# Design review: a nanobody against a cyanobacterial aminotransferase

The target is aspartate aminotransferase / aromatic-amino-acid aminotransferase from Cyanophyceae.

Target sequence, possibly a single domain: MNLPSVMAQNVEDEKSIELLIEQYNQARVEKDVNLLEKILSTDVDQLVSSGEWRRGIETAIQGMLRSSNRNPGQRTITFEKIRFVQANVAIVDTKYEIKLENNTARNLWSTFIVVQQEGEWKIAAIRNMSPTRQQ

Starting nanobody (VHH), numbered sequentially along the chain: QVQLVESGGGMVQPGGSLRLSCAASGFTFSDYYFSWVRRAPGKGPEWVSTIGHFGSTISYADSVKGRFTISRDNAKNTLYLQMNSLKPEDTALYYCATVDVDKKNGFSHWGQGTQVTVSS

All structures and outcomes here come from computation, and none has been measured in an experiment.

## 1. Tyr33Phe

The binder's Tyr33, in CDR1, lies against target Met7, Asn10, Val11 and Glu14 and hydrogen-bonds to Glu14. Phenylalanine keeps the ring and drops the hydroxyl.

By the score, the variant is far inferior to the starting design, which remains the incumbent. No reliable binding pose is predicted, which suggests that the bond to Glu14 matters.

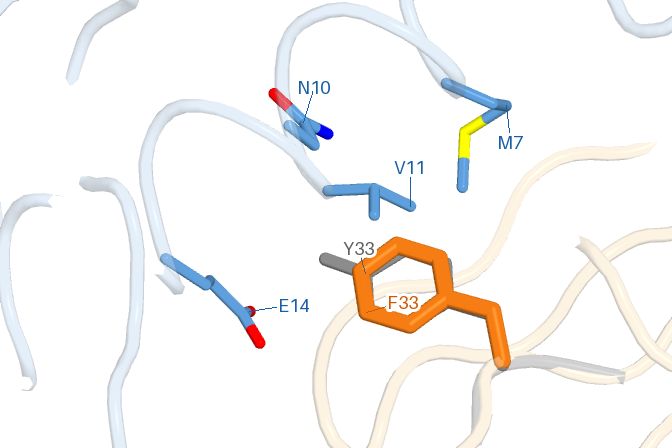
Tyr33Phe laid onto the incumbent's pose, with the old side chain gray, the new one orange and target Met7, Asn10, Val11 and Glu14 blue. These views use one predicted model apiece and draw its polar contacts as dashes; the discussion ignores those that don't recur across predictions.

## 2. Tyr33Asn

Asparagine offers a small polar amide in place of the ring that covers the target helix from Met7 to Glu14.

This mutation also scores as far inferior, and the complex cannot be modelled with confidence. Polarity alone seems insufficient: asparagine is probably too short to cover the helix and reach Glu14.

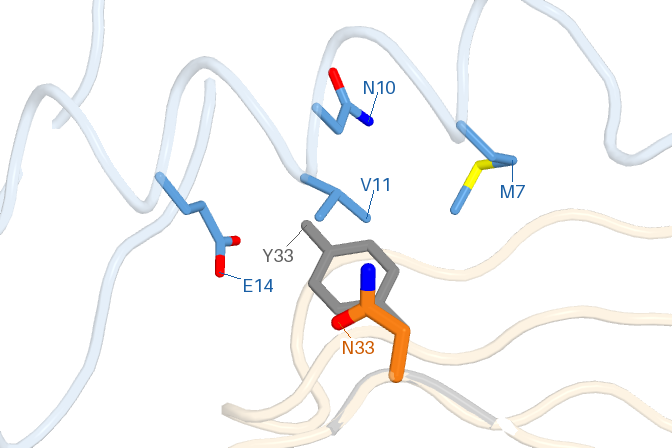
Tyr33Asn laid onto the incumbent's pose, beside target Met7, Asn10, Val11 and Glu14.

## 3. Ser35Met

Ser35 in CDR1 only grazes target Leu3. Methionine puts a longer, hydrophobic side chain there.

The result is far inferior by the score. With no trustworthy pose the cause is uncertain, though there may be too little room for methionine.

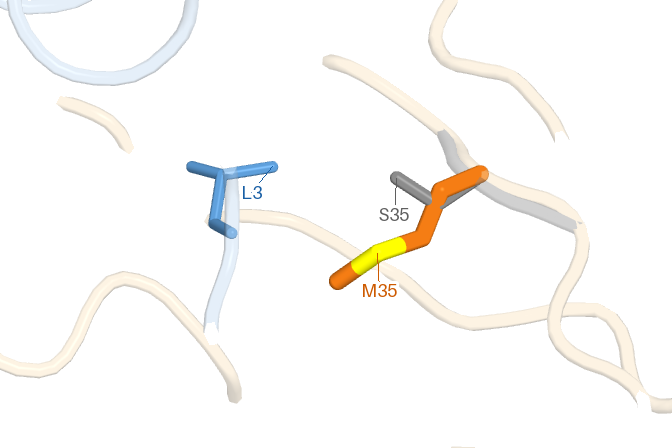
Ser35Met superimposed on the incumbent's pose, near target Leu3.

## 4. Phe107Leu

Phe107 in CDR3 rests against target Met1 and Leu3. Leucine is also hydrophobic, but smaller and branched.

The score places the variant far below the incumbent, and its binding mode is uncertain. The target's N-terminal residues may need the broad face of a ring to lie on.

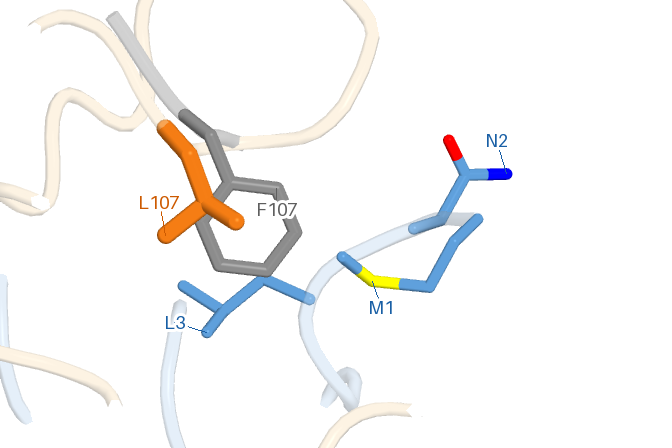
Phe107Leu with target Met1, Asn2 and Leu3.

## 5. Phe54Pro

This step puts proline in place of CDR2's Phe54, which covers the target strand at Phe79, Glu80, Lys81 and Ile82.

The variant is far inferior by the score and has no dependable pose. Proline likely gives up most of the strand contact, and its constrained backbone may also distort the loop.

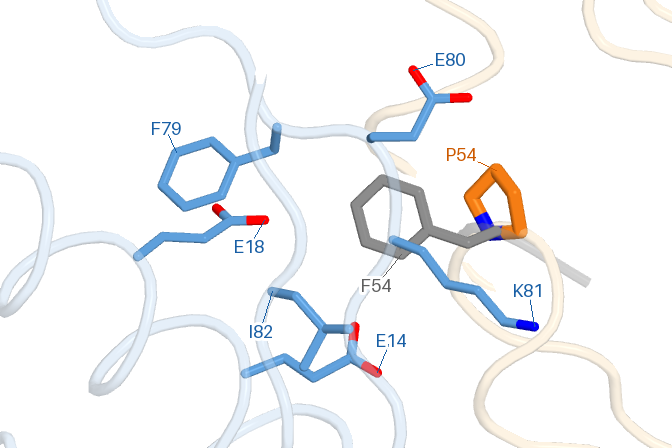
Phe54Pro laid onto the incumbent's pose, with target Glu14, Glu18 and Phe79 to Ile82.

## 6. Tyr33His

Histidine brings both a ring and hydrogen-bonding groups to the place where binder Tyr33 meets target Met7, Asn10, Val11 and Glu14.

It proves far inferior by the score, with no convincing placement on the target. A plausible reading is that the smaller ring cannot pack on the helix while holding a donor within reach of Glu14.

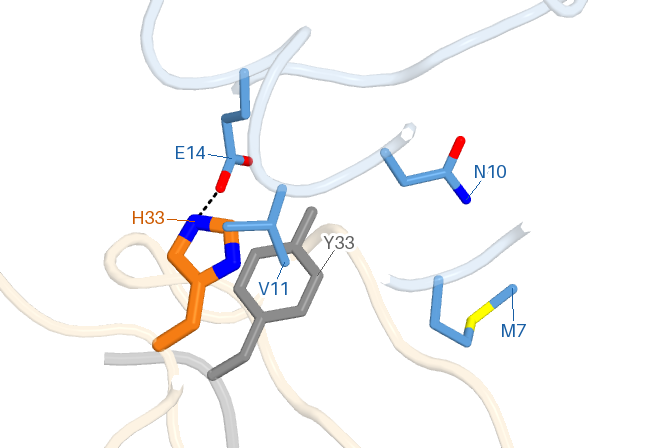
Tyr33His with target Met7, Asn10, Val11 and Glu14.

## 7. Lys104Asn

Lys104 in CDR3 makes only glancing contact with target Asn2. Asparagine shortens the side chain and removes its charge.

The score is essentially unchanged, so the incumbent stays. Asn104 brushes Asn2 just as lightly, suggesting that lysine's charge and length contribute little.

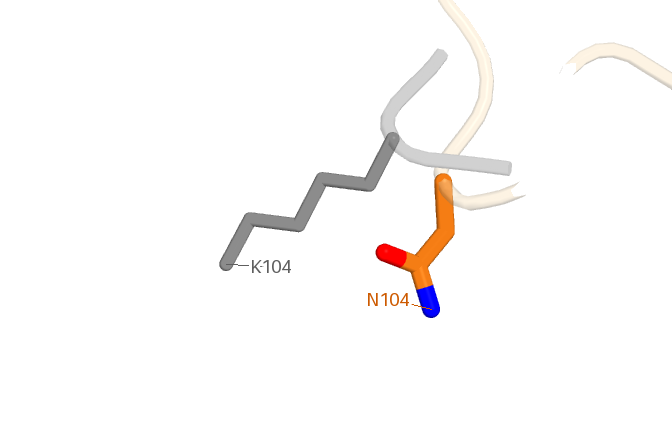
Lys104Asn, with no target residue close enough to be drawn.

## 8. Val101Ala

Val101 in CDR3 nestles against Ala8, Val11 and Glu12 of the target helix. Alanine trims away its two methyl branches.

By the score this is far inferior, and no reliable pose emerges. Those branches probably fill space against the helix that alanine leaves empty.

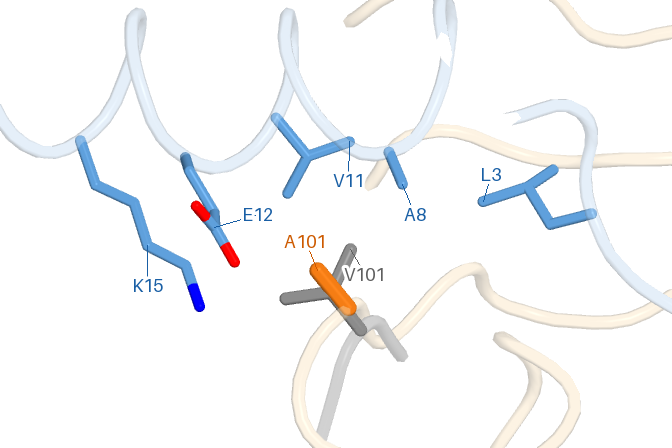
Val101Ala with target Leu3, Ala8, Val11, Glu12 and Lys15.

## 9. Tyr33Trp

Tryptophan places a larger ring system where binder Tyr33 touches target Met7, Asn10 and Val11 and bonds to Glu14.

The variant is superior by the score and becomes the incumbent. Trp33 packs against Asn10, Val11 and Glu14 and keeps the hydrogen bond, although the Met7 contact drops away. Taken together, the variants at this position suggest a need for both a large aromatic surface and a well-placed donor, which the indole and its NH supply.

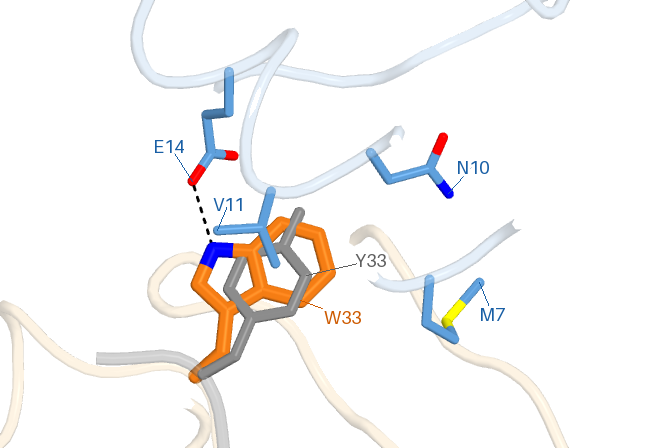
Tyr33Trp with target Met7, Asn10, Val11 and Glu14.

## 10. Phe34Met

With Trp33 carried forward, methionine replaces its CDR1 neighbour Phe34, which has no consistent contact with the target.

The variant is about level with the incumbent by the score and is not kept. Met34 makes no lasting contact either, and the position probably faces the nanobody's core, where either hydrophobic residue can serve.

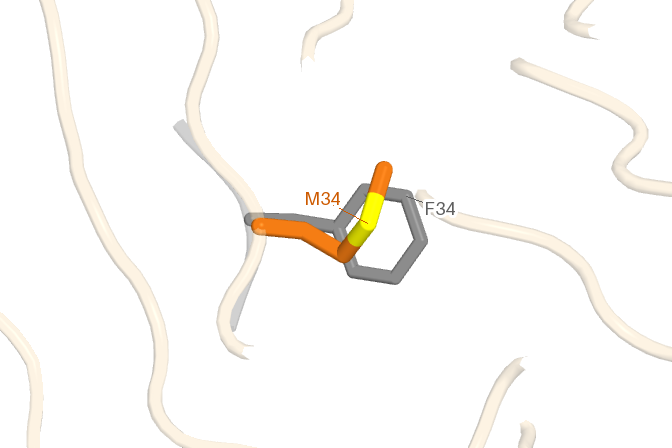
Phe34Met, with no target residue near enough to show.

## 11. Phe54Arg

In the incumbent, binder Phe54 touches target Glu14 as well as the strand from Phe79 to Ile82. Arginine exchanges the ring for a long, positively charged side chain.

The mutation is inferior by the score. Arg54 forms salt bridges with target Glu14 and Glu18 but retains only Phe79 on the strand. Elsewhere in the binder, Trp33 picks up target Met7, while His53 loses its hydrogen bond and packing with Glu14. The new charge pairs apparently fail to repay the lost contacts.

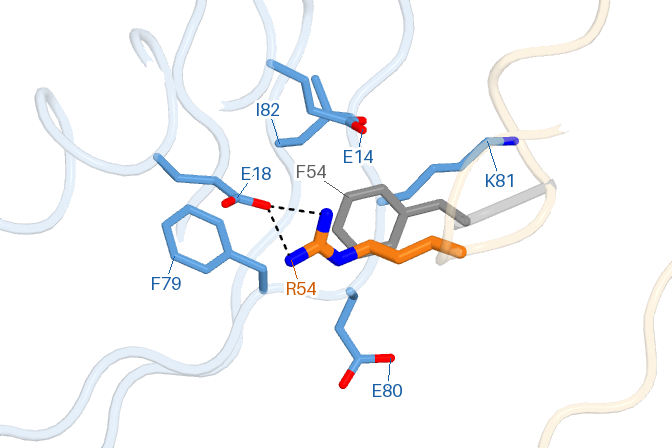
Phe54Arg with target Glu14, Glu18 and Phe79 to Ile82.

## 12. Phe54Ser

A small, polar serine now replaces the same CDR2 ring, which lies between target Glu14 and the strand.

The score marks this variant as far inferior, and its pose is unresolved. Serine lacks proline's backbone constraint, so losing the ring's bulk appears costly in itself.

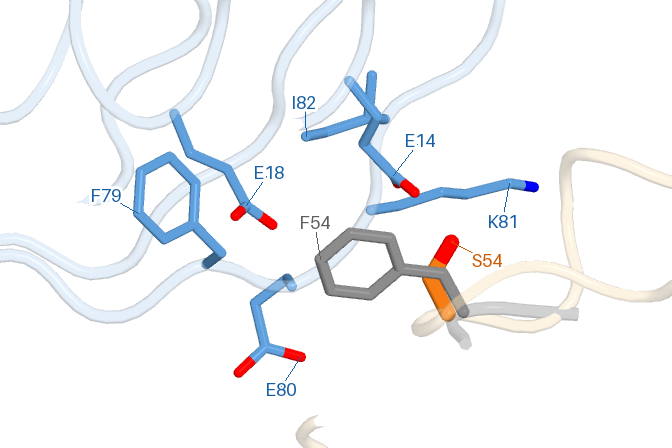
Phe54Ser with target Glu14, Glu18 and Phe79 to Ile82.

## 13. Thr50Asn

Thr50 in CDR2 sits against target Met7. Asparagine trades its methyl and hydroxyl for an amide.

The outcome is far inferior by the score, without a credible model of the complex. A more polar group may be a poor partner for the hydrophobic methionine.

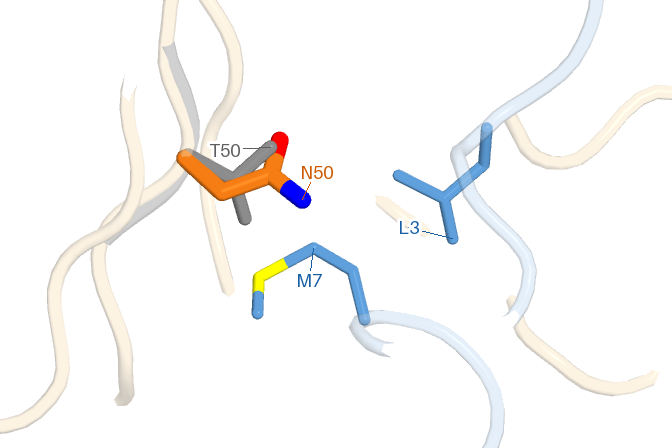
Thr50Asn superimposed on the incumbent's pose, near target Leu3 and Met7.

## 14. Phe54Pro with Trp33 present

Proline again replaces binder Phe54 and its packing against target Glu14 and Phe79 to Ile82, this time in the Trp33 design.

As before, it is far inferior by the score and yields no dependable pose. Tryptophan on the helix does not seem to compensate for removing the ring from the strand.

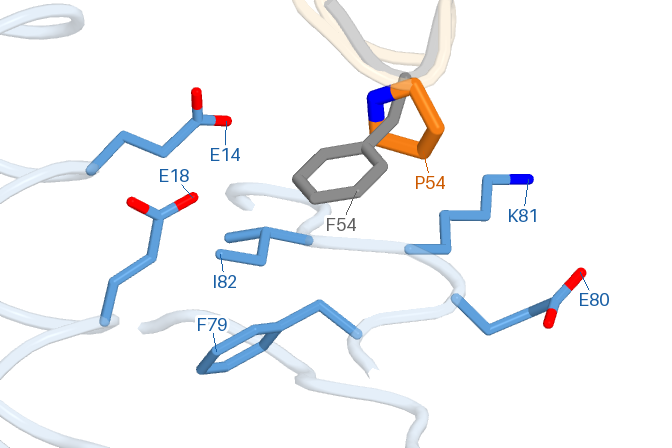
Phe54Pro laid onto the Trp33 incumbent's pose, with target Glu14, Glu18 and Phe79 to Ile82.

## 15. Ser56Arg

Ser56 in CDR2 touches target Lys81 and hydrogen-bonds to the backbone of Ile82. Arginine adds length and positive charge.

This step scores as far inferior, and the binder cannot be placed with confidence. Arginine probably disrupts the close backbone bond and may be repelled by target Lys81 and Arg83.

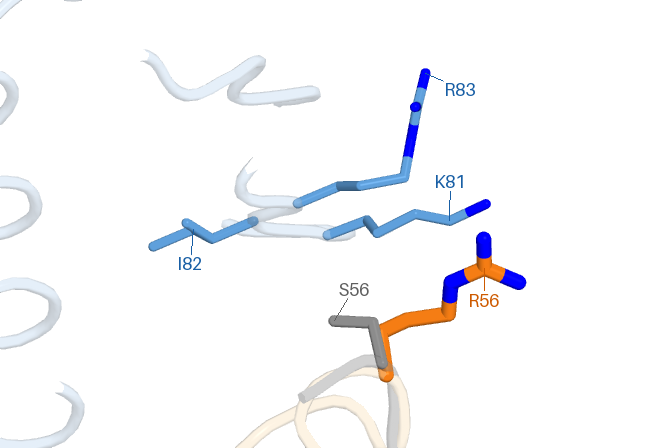
Ser56Arg laid onto the incumbent's pose, beside target Lys81, Ile82 and Arg83.

## 16. His53Arg

His53 in CDR2 leans on target Glu14 and, in the incumbent, hydrogen-bonds to both Glu14 and Glu18. Arginine replaces the mostly neutral ring with a longer, charged side chain.

By the score the variant is far superior, and it takes over as the incumbent. Arg53 forms salt bridges with both glutamates, while binder Phe54 keeps its contacts along the strand. That likely explains the contrast with Phe54Arg, which reaches the same acidic pair at the expense of strand packing.

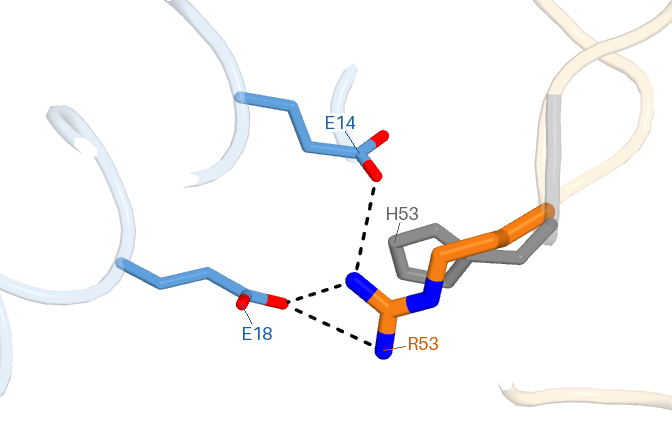
His53Arg with target Glu14 and Glu18.

## 17. Lys104Gly

In the design carrying Trp33 and Arg53, glycine removes the side chain of CDR3's Lys104, which just brushes target Asn2.

The variant is far inferior by the score and is set aside. Gly104 only skims target Ala8 and Glu12, and binder Val101 loses its packing on both. Binder Trp33, Thr50 and Asn105 gain contacts with target Met7, Leu3 and Asn2 respectively, and binder Asp102 no longer sits near the like-charged Glu12, yet these changes do not offset the loss. Since asparagine is tolerated here, glycine's flexibility may be letting CDR3 shift and loosening Val101.

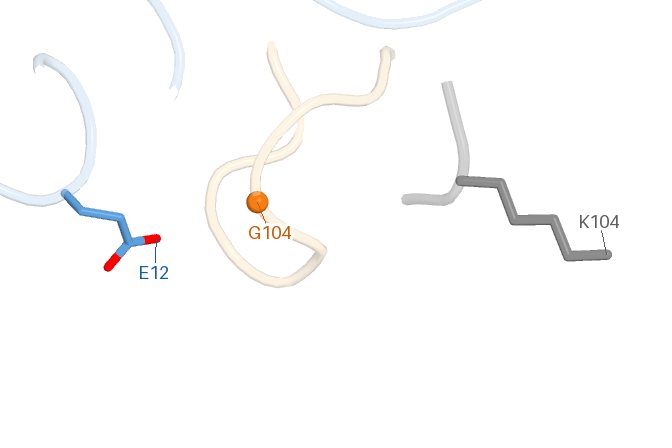
Lys104Gly near target Glu12, with the incumbent laid onto the variant's pose.

## The highest-ranked design

The best design of the series carries Tyr33Trp and His53Arg. It is far superior to the start by the score, and its interface is predicted with confidence.

Final sequence: QVQLVESGGGMVQPGGSLRLSCAASGFTFSDYWFSWVRRAPGKGPEWVSTIGRFGSTISYADSVKGRFTISRDNAKNTLYLQMNSLKPEDTALYYCATVDVDKKNGFSHWGQGTQVTVSS

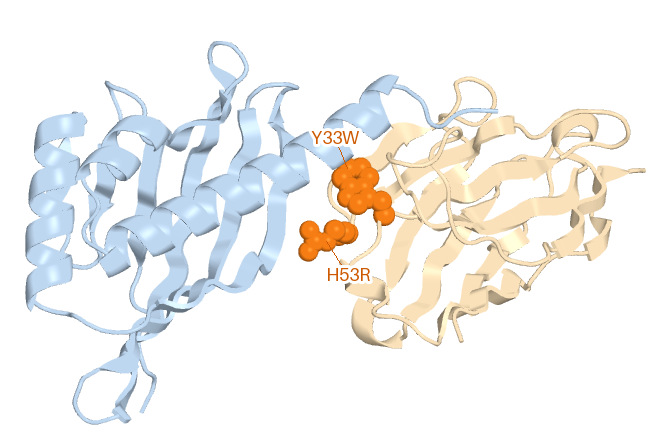
The whole final complex, with the target pale blue, the binder pale orange, and Trp33 and Arg53 as orange spheres.

## What this target wants from a binder

Along the target helix, the predictions favor a large aromatic hydrogen-bond donor at binder position 33, with tryptophan ahead of tyrosine, and arginine at 53 to pair with target Glu14 and Glu18. They also favor keeping the compact, branched Val101 and Thr50 against that helix.

At the target strand, the preferred binder residues are Phe54 for packing and the small Ser56 for its bond to the Ile82 backbone. At the target's N-terminus, binder Phe107 covers Met1 and Leu3. The model also has framework Val37, Pro45, Trp47 and Trp110 around Met1, and CDR3's Val99 and the Asn105 backbone against Leu3, though no mutation tests these positions.

The predictions argue against shrinking the binder's packing residues at 33, 54, 101 and 107, removing the donor at 33, placing an amide at 50, or adding bulk at 35 or 56. Methionine at 34 and asparagine at 104 are tolerated without gain, while glycine at 104 is disfavored. Positive charge is favored where it reaches the target's acidic pair and leaves the strand packing intact.